A nanobody against a DUF192 domain-containing protein

The surface we are looking at belongs to a DUF192 domain-containing protein from Paracoccaceae. It is mostly loops, with a little helix and strand, and it offers a nanobody aromatic rings, exposed backbone and several charges.

Here is the target: MLCIERPEGPLRLSVEIADTEAERESGLMGRDHLDPGSGMIFVYPGPRTVAFWMHDTPLPLDMLFIDATGRILTIHPDARPYDETPIWSGGPIQYVLEIAGGQAAALGLAPGQRVLPLD

And here is our starting binder: EVQLVESGGGLVKPGGSLRLSCAASGFTFSNYFMAWFRQAPGKEREFVSAINTDGRTFYVDSVKGRFTISRDNAKNSLYLQMNSLRAEDTAVYYCAAFDFRGYTSNADIYWGQGTLVTVSS

Folding the sequences together gives this model.
Amino acid sequence: MLCIERPEGPLRLSVEIADTEAERESGLMGRDHLDPGSGMIFVYPGPRTVAFWMHDTPLPLDMLFIDATGRILTIHPDARPYDETPIWSGGPIQYVLEIAGGQAAALGLAPGQRVLPLD
Amino acid sequence: EVQLVESGGGLVKPGGSLRLSCAASGFTFSNYFMAWFRQAPGKEREFVSAINTDGRTFYVDSVKGRFTISRDNAKNSLYLQMNSLRAEDTAVYYCAAFDFRGYTSNADIYWGQGTLVTVSS
């Protein structure tokens, strides 16, 4: 579970954790379903600049790039299924949150908001 | 082992031009998404421009129309033509490469050591 601090109140998200190299490499590739309010959190051992893409990914996704302090650095909305155009983090990050395409806007998520891990 | 070596930086007056080069070795250059980033003194490293494996290009808005990224896969080289330079373009410019060879959902970025561009009147 994650908590995201928003002006309109805290938001809880149910997330799958990708915190090993193998888990991060797979991500959501090959997945054909992701409930609203669910997602995957990618956890890196330290800050780095990364690139993502939608290779073999049938679900539309919003990507939230989160820095080492837990703040959303940038959001890439509506990544198109199977689009192999690389999407970069825009700066050093330690976490990436992927949620269903359109959910970032629907849930009022924005750069600067804090993401708090719930273990 | 991936190696990226930038060159072509220097001192230039506002309105001038420079051409940066990045020589790549240790990997199959044509398989990599390539980019330029820059870091001004006291600031975080920021994206400037990218070129993917099929030749599509991307630019940050502040350089659009002034900078042109290109690649020569036969020479394992990446270029940045910088025209109409401004004082705010002063930075260390870094070559970057993204390794998607394993068809993973994400990739680390490999960095060069940088080349300094100073724009000053």

Numbering is sequential along each chain, with no antibody scheme. The binder's CDR3 runs along target residues Arg48 to His55 and reaches across to Arg24 and Glu25, while CDR1 and CDR2 meet the target's Pro86 and Thr85. Every structure and every effect on binding here is computed rather than measured.

1. We begin with F33Y and S105K. Binder Phe33 rests on target Pro86, and binder Ser105 touches target Met29 and hydrogen-bonds to the backbone of Arg24, Glu25 and Trp53. The change is predicted to be neutral for binding. The tyrosine bonds to the backbone of target Glu84, and the lysine forms a salt bridge with target Glu98. Losses may offset these gains, since binder Phe58 leaves target Thr85.

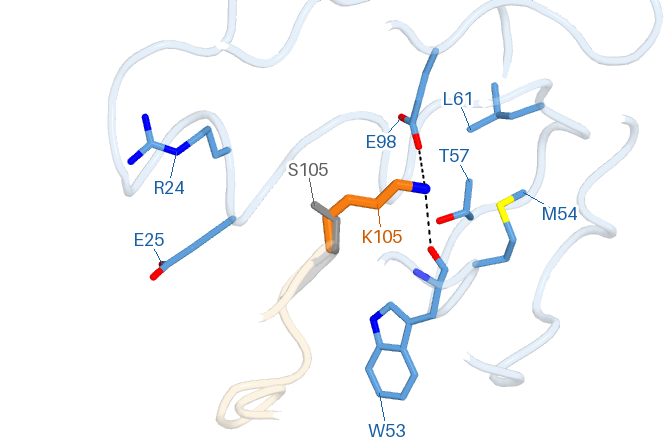
S105K near target Glu25, Trp53 and Glu98, with the old side chain gray, the new one orange and target residues blue. Here and below, any dashes link polar atoms that lie close in one sampled model; the text goes by what most predictions agree on, which may be fewer bonds.

2. Next comes N106D. Binder Asn106 lies against target Phe52 and hydrogen-bonds to Tyr44 and the Arg24 backbone. Placed in the running best, still our starting design, N106D leaves predicted binding where it was. The similarly shaped aspartate keeps target Tyr44 and Phe52, and a new salt bridge from binder Arg101 to target Glu25 may compensate for the lost backbone bond.

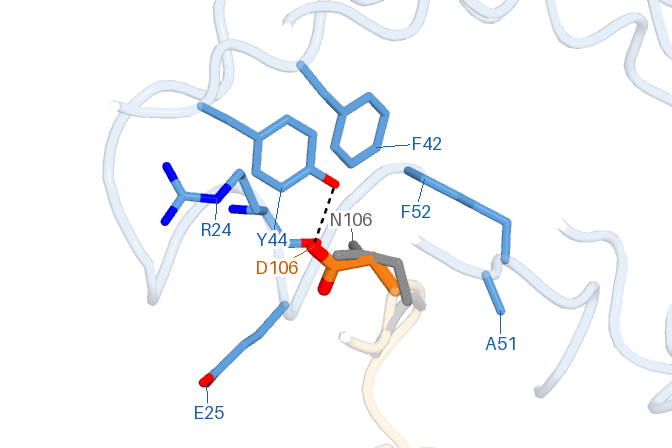
N106D beside target Arg24, Tyr44 and Phe52.

3. N106R replaces the same asparagine, together with T104D. Binder Thr104 leans on target Glu25 and makes a backbone hydrogen bond to Trp53. Modelled engagement of the target is reduced relative to the running best. No reliable pose emerges, so we can only guess that arginine is too long here, or that aspartate repels target Glu25.

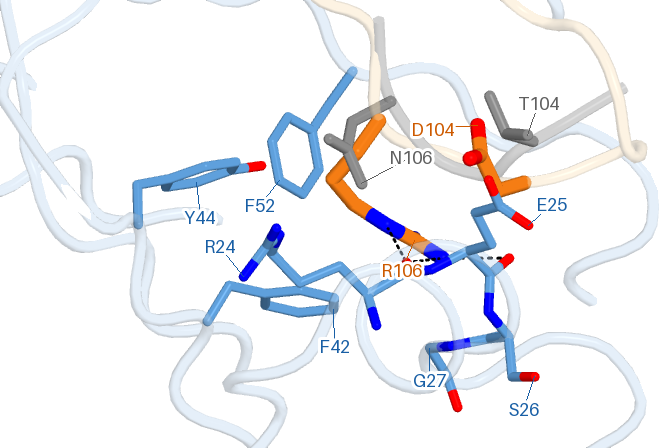
T104D and N106R with target Glu25, Tyr44 and Phe52.

4. Now take Y103R and T104N. Binder Tyr103 sits against target Trp53 and His55, and the neighbouring threonine against target Glu25. This mutant is expected to bind about as strongly as the running best. The arginine pairs with target Glu25 and takes over the backbone bond to Trp53, while the asparagine meets target Met29. It looks like an even trade.

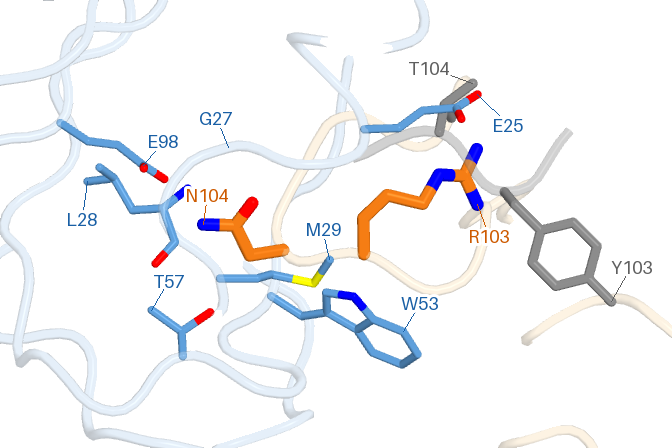
Y103R and T104N near target Glu25, Met29 and Trp53, with the old binder laid onto the new pose.

5. A107L alters binder Ala107, whose backbone pairs with that of target Ala51. All told, the mutant is predicted to bind more weakly. Its placement is uncertain, but backbone pairing needs a close approach, which leucine's bulk may prevent.

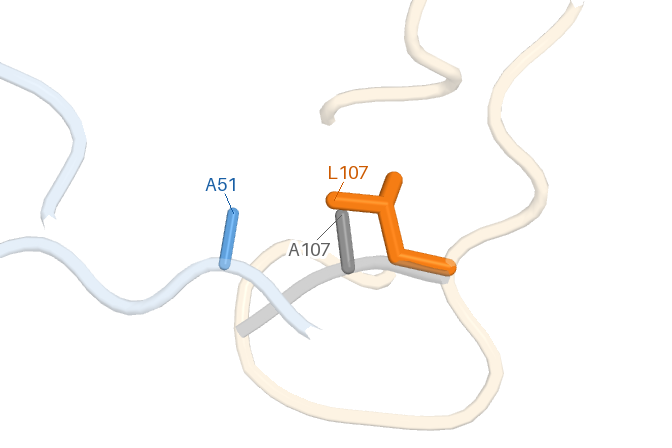
A107L beside target Ala51.

6. F98I and F100L replace two CDR3 rings that both cover target Ala51, with the second also touching Trp53. With these in place, computed binding falls. There is no dependable structure to inspect. Smaller, branched side chains may cover this patch less well, though we cannot separate the two replacements.

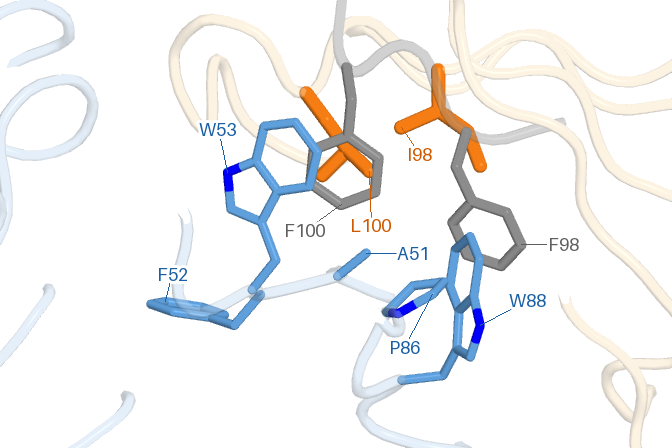
F98I and F100L with target Ala51, Trp53 and Pro86.

7. F100Y and T104L alter the binder's ring on target Ala51 and Trp53 and its threonine on target Glu25. The change is predicted to hurt binding, and the pose is unresolved. Burying a hydroxyl could be costly, as could putting a greasy leucine beside a charge.

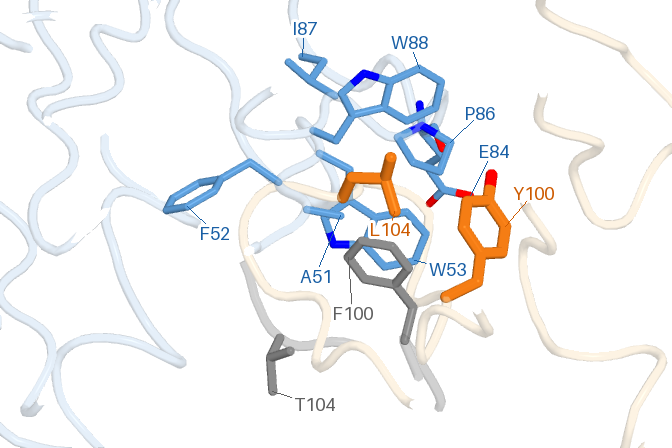
F100Y and T104L laid onto the earlier design's pose, with target Ala51, Trp53 and Pro86.

8. T104I and S105G replace the binder's threonine and serine, both in contact with target Glu25 and Trp53. Placed in the running best, they shift modelled binding unfavorably. We have no trustworthy contacts to read, but glycine removes a hydrogen-bonding hydroxyl and may loosen the loop, and isoleucine may suit this polar spot poorly.

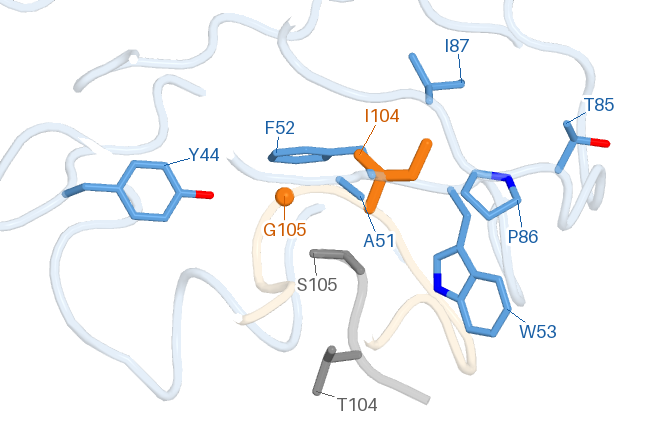
T104I and S105G laid onto the earlier design's pose, with target Tyr44, Phe52 and Trp53.

9. Here T104I comes with A107F, altering the binder's contacts with target Glu25 and Ala51, respectively. Predicted engagement is reduced relative to the running best, with no convincing pose. Crowding at binder position 107 would fit mutant 5, but the isoleucine could equally be responsible.

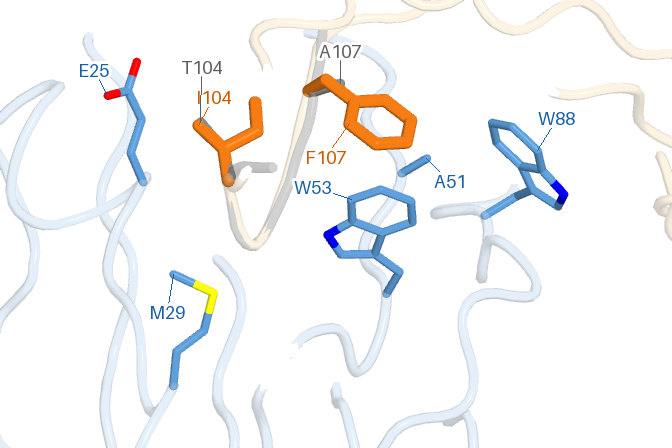
T104I and A107F with target Glu25, Ala51 and Trp53.

10. Y103R now joins T104S, replacing the tyrosine on target Trp53 and His55 and the threonine on target Glu25. This mutant is expected to bind more strongly than the running best, so we carry both replacements forward. Serine keeps the threonine's contacts, arginine only grazes target Glu25 and Met29, and binder Asn52 gains a hydrogen bond to target Glu84. Mutant 4 differs only at position 104, so perhaps the small serine lets the loop settle better alongside the arginine.

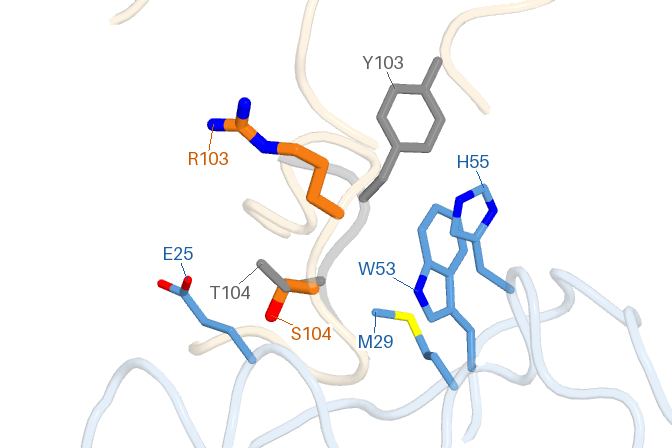
Y103R and T104S among target Glu25, Met29, Trp53 and His55.

11. S104R replaces that serine, which touches target Glu25 and bonds through backbone to Trp53. All told, the mutant is predicted to bind much as before. Arginine stays against target Glu25 but drops the backbone bond, while binder Phe98 gains target Pro86. Evidently a long polar side chain can fit here too.

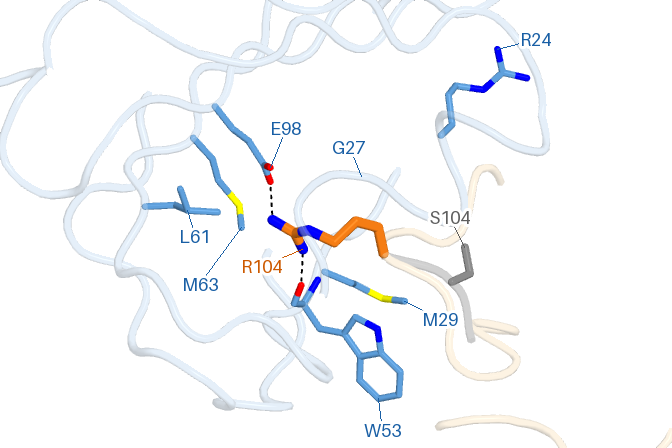
S104R with target Arg24, Met29, Trp53 and Glu98.

12. Consider F33I with G102Y. Binder Phe33 now covers target Trp53 and Pro86, and binder Gly102 makes a backbone hydrogen bond to target His55. With both replacements in place, modelled binding falls. Isoleucine keeps target Trp53 but loses Pro86, and the tyrosine finds no lasting partner. Either loss could explain the drop.

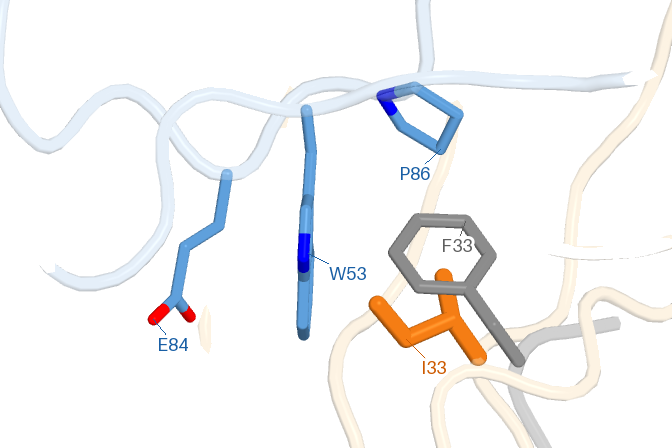
F33I beside target Trp53, Glu84 and Pro86.

13. S104N and D108Q alter the serine on target Glu25 and the aspartate that forms a salt bridge with target Arg48. The change is computed to be neutral for binding. The pose shifts, with glutamine only brushing target Arg48 and asparagine reaching target Arg24, Tyr44 and Phe52. New backbone bonds from binder Gly102 and Arg103 may help make up for the missing salt bridge.

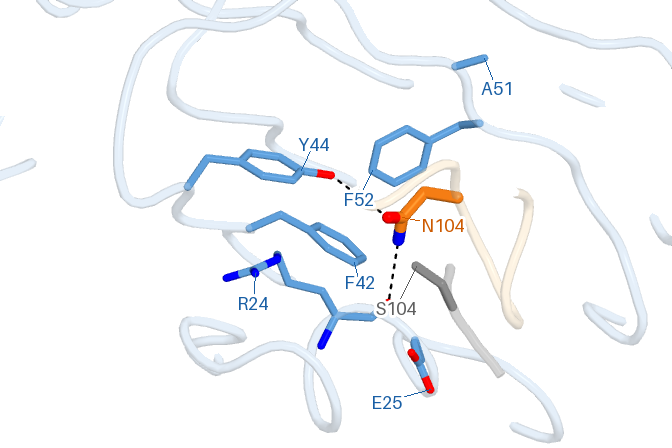
S104N near target Arg24, Tyr44 and Phe52, with the old binder laid onto the new pose.

14. Next are R56T and S104R. Binder Arg56, in CDR2, forms a salt bridge with target Glu84, while the serine touches target Glu25. Placed in the running best, the pair shifts predicted binding unfavorably. Threonine holds no steady contact, although the new arginine pairs with target Glu25. Since S104R alone is neutral, losing the bridge to target Glu84 is the likely cause.

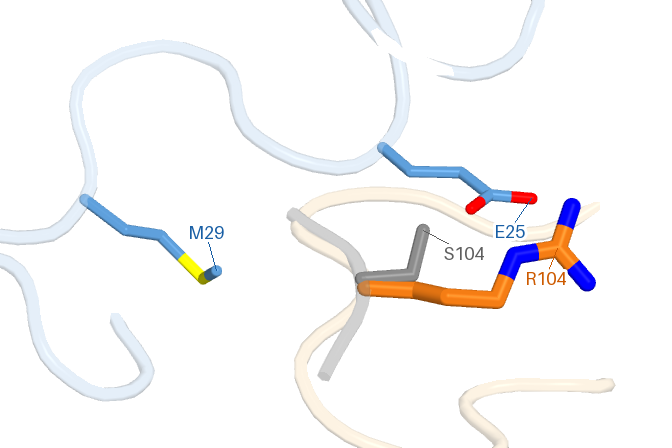
S104R beside target Glu25 and Met29.

15. F33K replaces the CDR1 ring lying on target Trp53 and Pro86. Predicted engagement is greatly improved relative to the running best, and we keep the replacement. Lysine retains both contacts and hydrogen-bonds to the backbone of target Glu84. The binder shifts, bringing its framework Phe37 and Phe47 onto target Pro86, while its Ser104 releases target Glu25 and Trp53. Tyrosine makes the same backbone bond in mutant 1 without a net gain, so lysine's flexibility and its charge near the glutamate may be what matter.

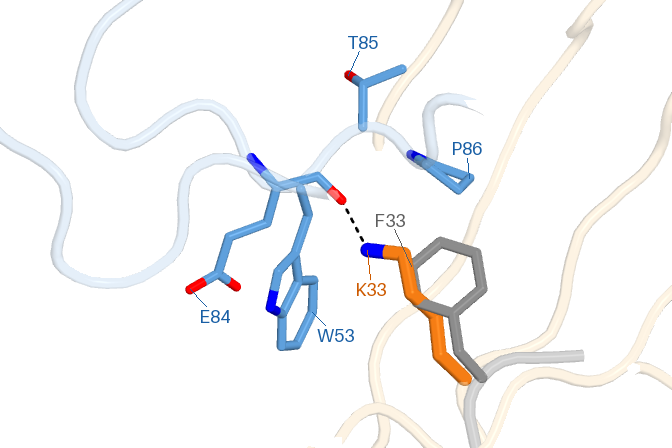
F33K with target Trp53, Glu84, Thr85 and Pro86.

16. Now take F58I and D99L. Binder Phe58 rests against target Glu84, while binder Asp99, in CDR3, has no stable target contact. This mutant is expected to bind more strongly than the running best, and both replacements stay. Isoleucine still touches target Glu84, leucine finds no steady partner, and binder Phe37 leaves target Pro86. These contacts do not explain the gain, and neither replacement can claim it alone.

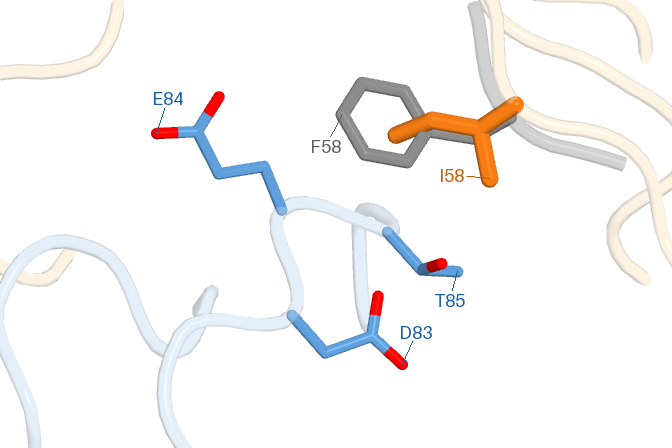
F58I beside target Asp83, Glu84 and Thr85.

That brings us to the best design overall, which carries F33K, F58I, D99L, Y103R and T104S and is predicted to bind far better than the start, with a confidently modelled interface.

Its sequence is: EVQLVESGGGLVKPGGSLRLSCAASGFTFSNYKMAWFRQAPGKEREFVSAINTDGRTIYVDSVKGRFTISRDNAKNSLYLQMNSLRAEDTAVYYCAAFLFRGRSSNADIYWGQGTLVTVSS

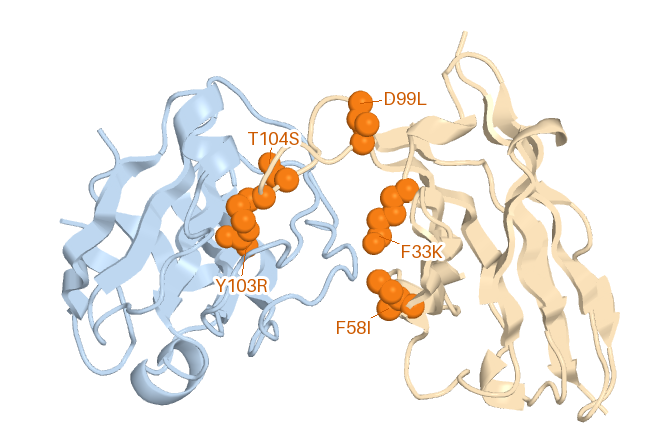
The whole final complex, with the target pale blue, the binder pale orange and side chains that differ from the start as orange spheres.

So what does this target want? Around its Glu84, the predictions favor positive charges and hydrogen-bond donors, supplied by binder Lys33, Asn52 and Arg56. Over its Ala51, Trp53 and Pro86, they favor the rings of binder Phe98 and Phe100. The framework extends that cover, with Phe47 on target Thr85 and Pro86, and binder Phe37, Arg45 and Trp111 on target Trp88.

They also favor a CDR3 close enough to pair backbone with backbone. In the final pose, binder Arg103 does this with target Glu25 and Trp53 while its side chain bridges to target Glu98, and binder Ser105 pairs with target Ala51. Serine suits binder position 104, where arginine and asparagine are tolerated, and binder Ile58 and Leu99 are favored as a pair.

The predictions argue against bulk at binder position 107, at least in the starting pose, and against giving up binder Arg56. More tentatively, because these replacements come only in pairs, they disfavor acidic or greasy side chains at binder position 104, replacing the CDR3 phenylalanines, and combining Ile33 with Tyr102.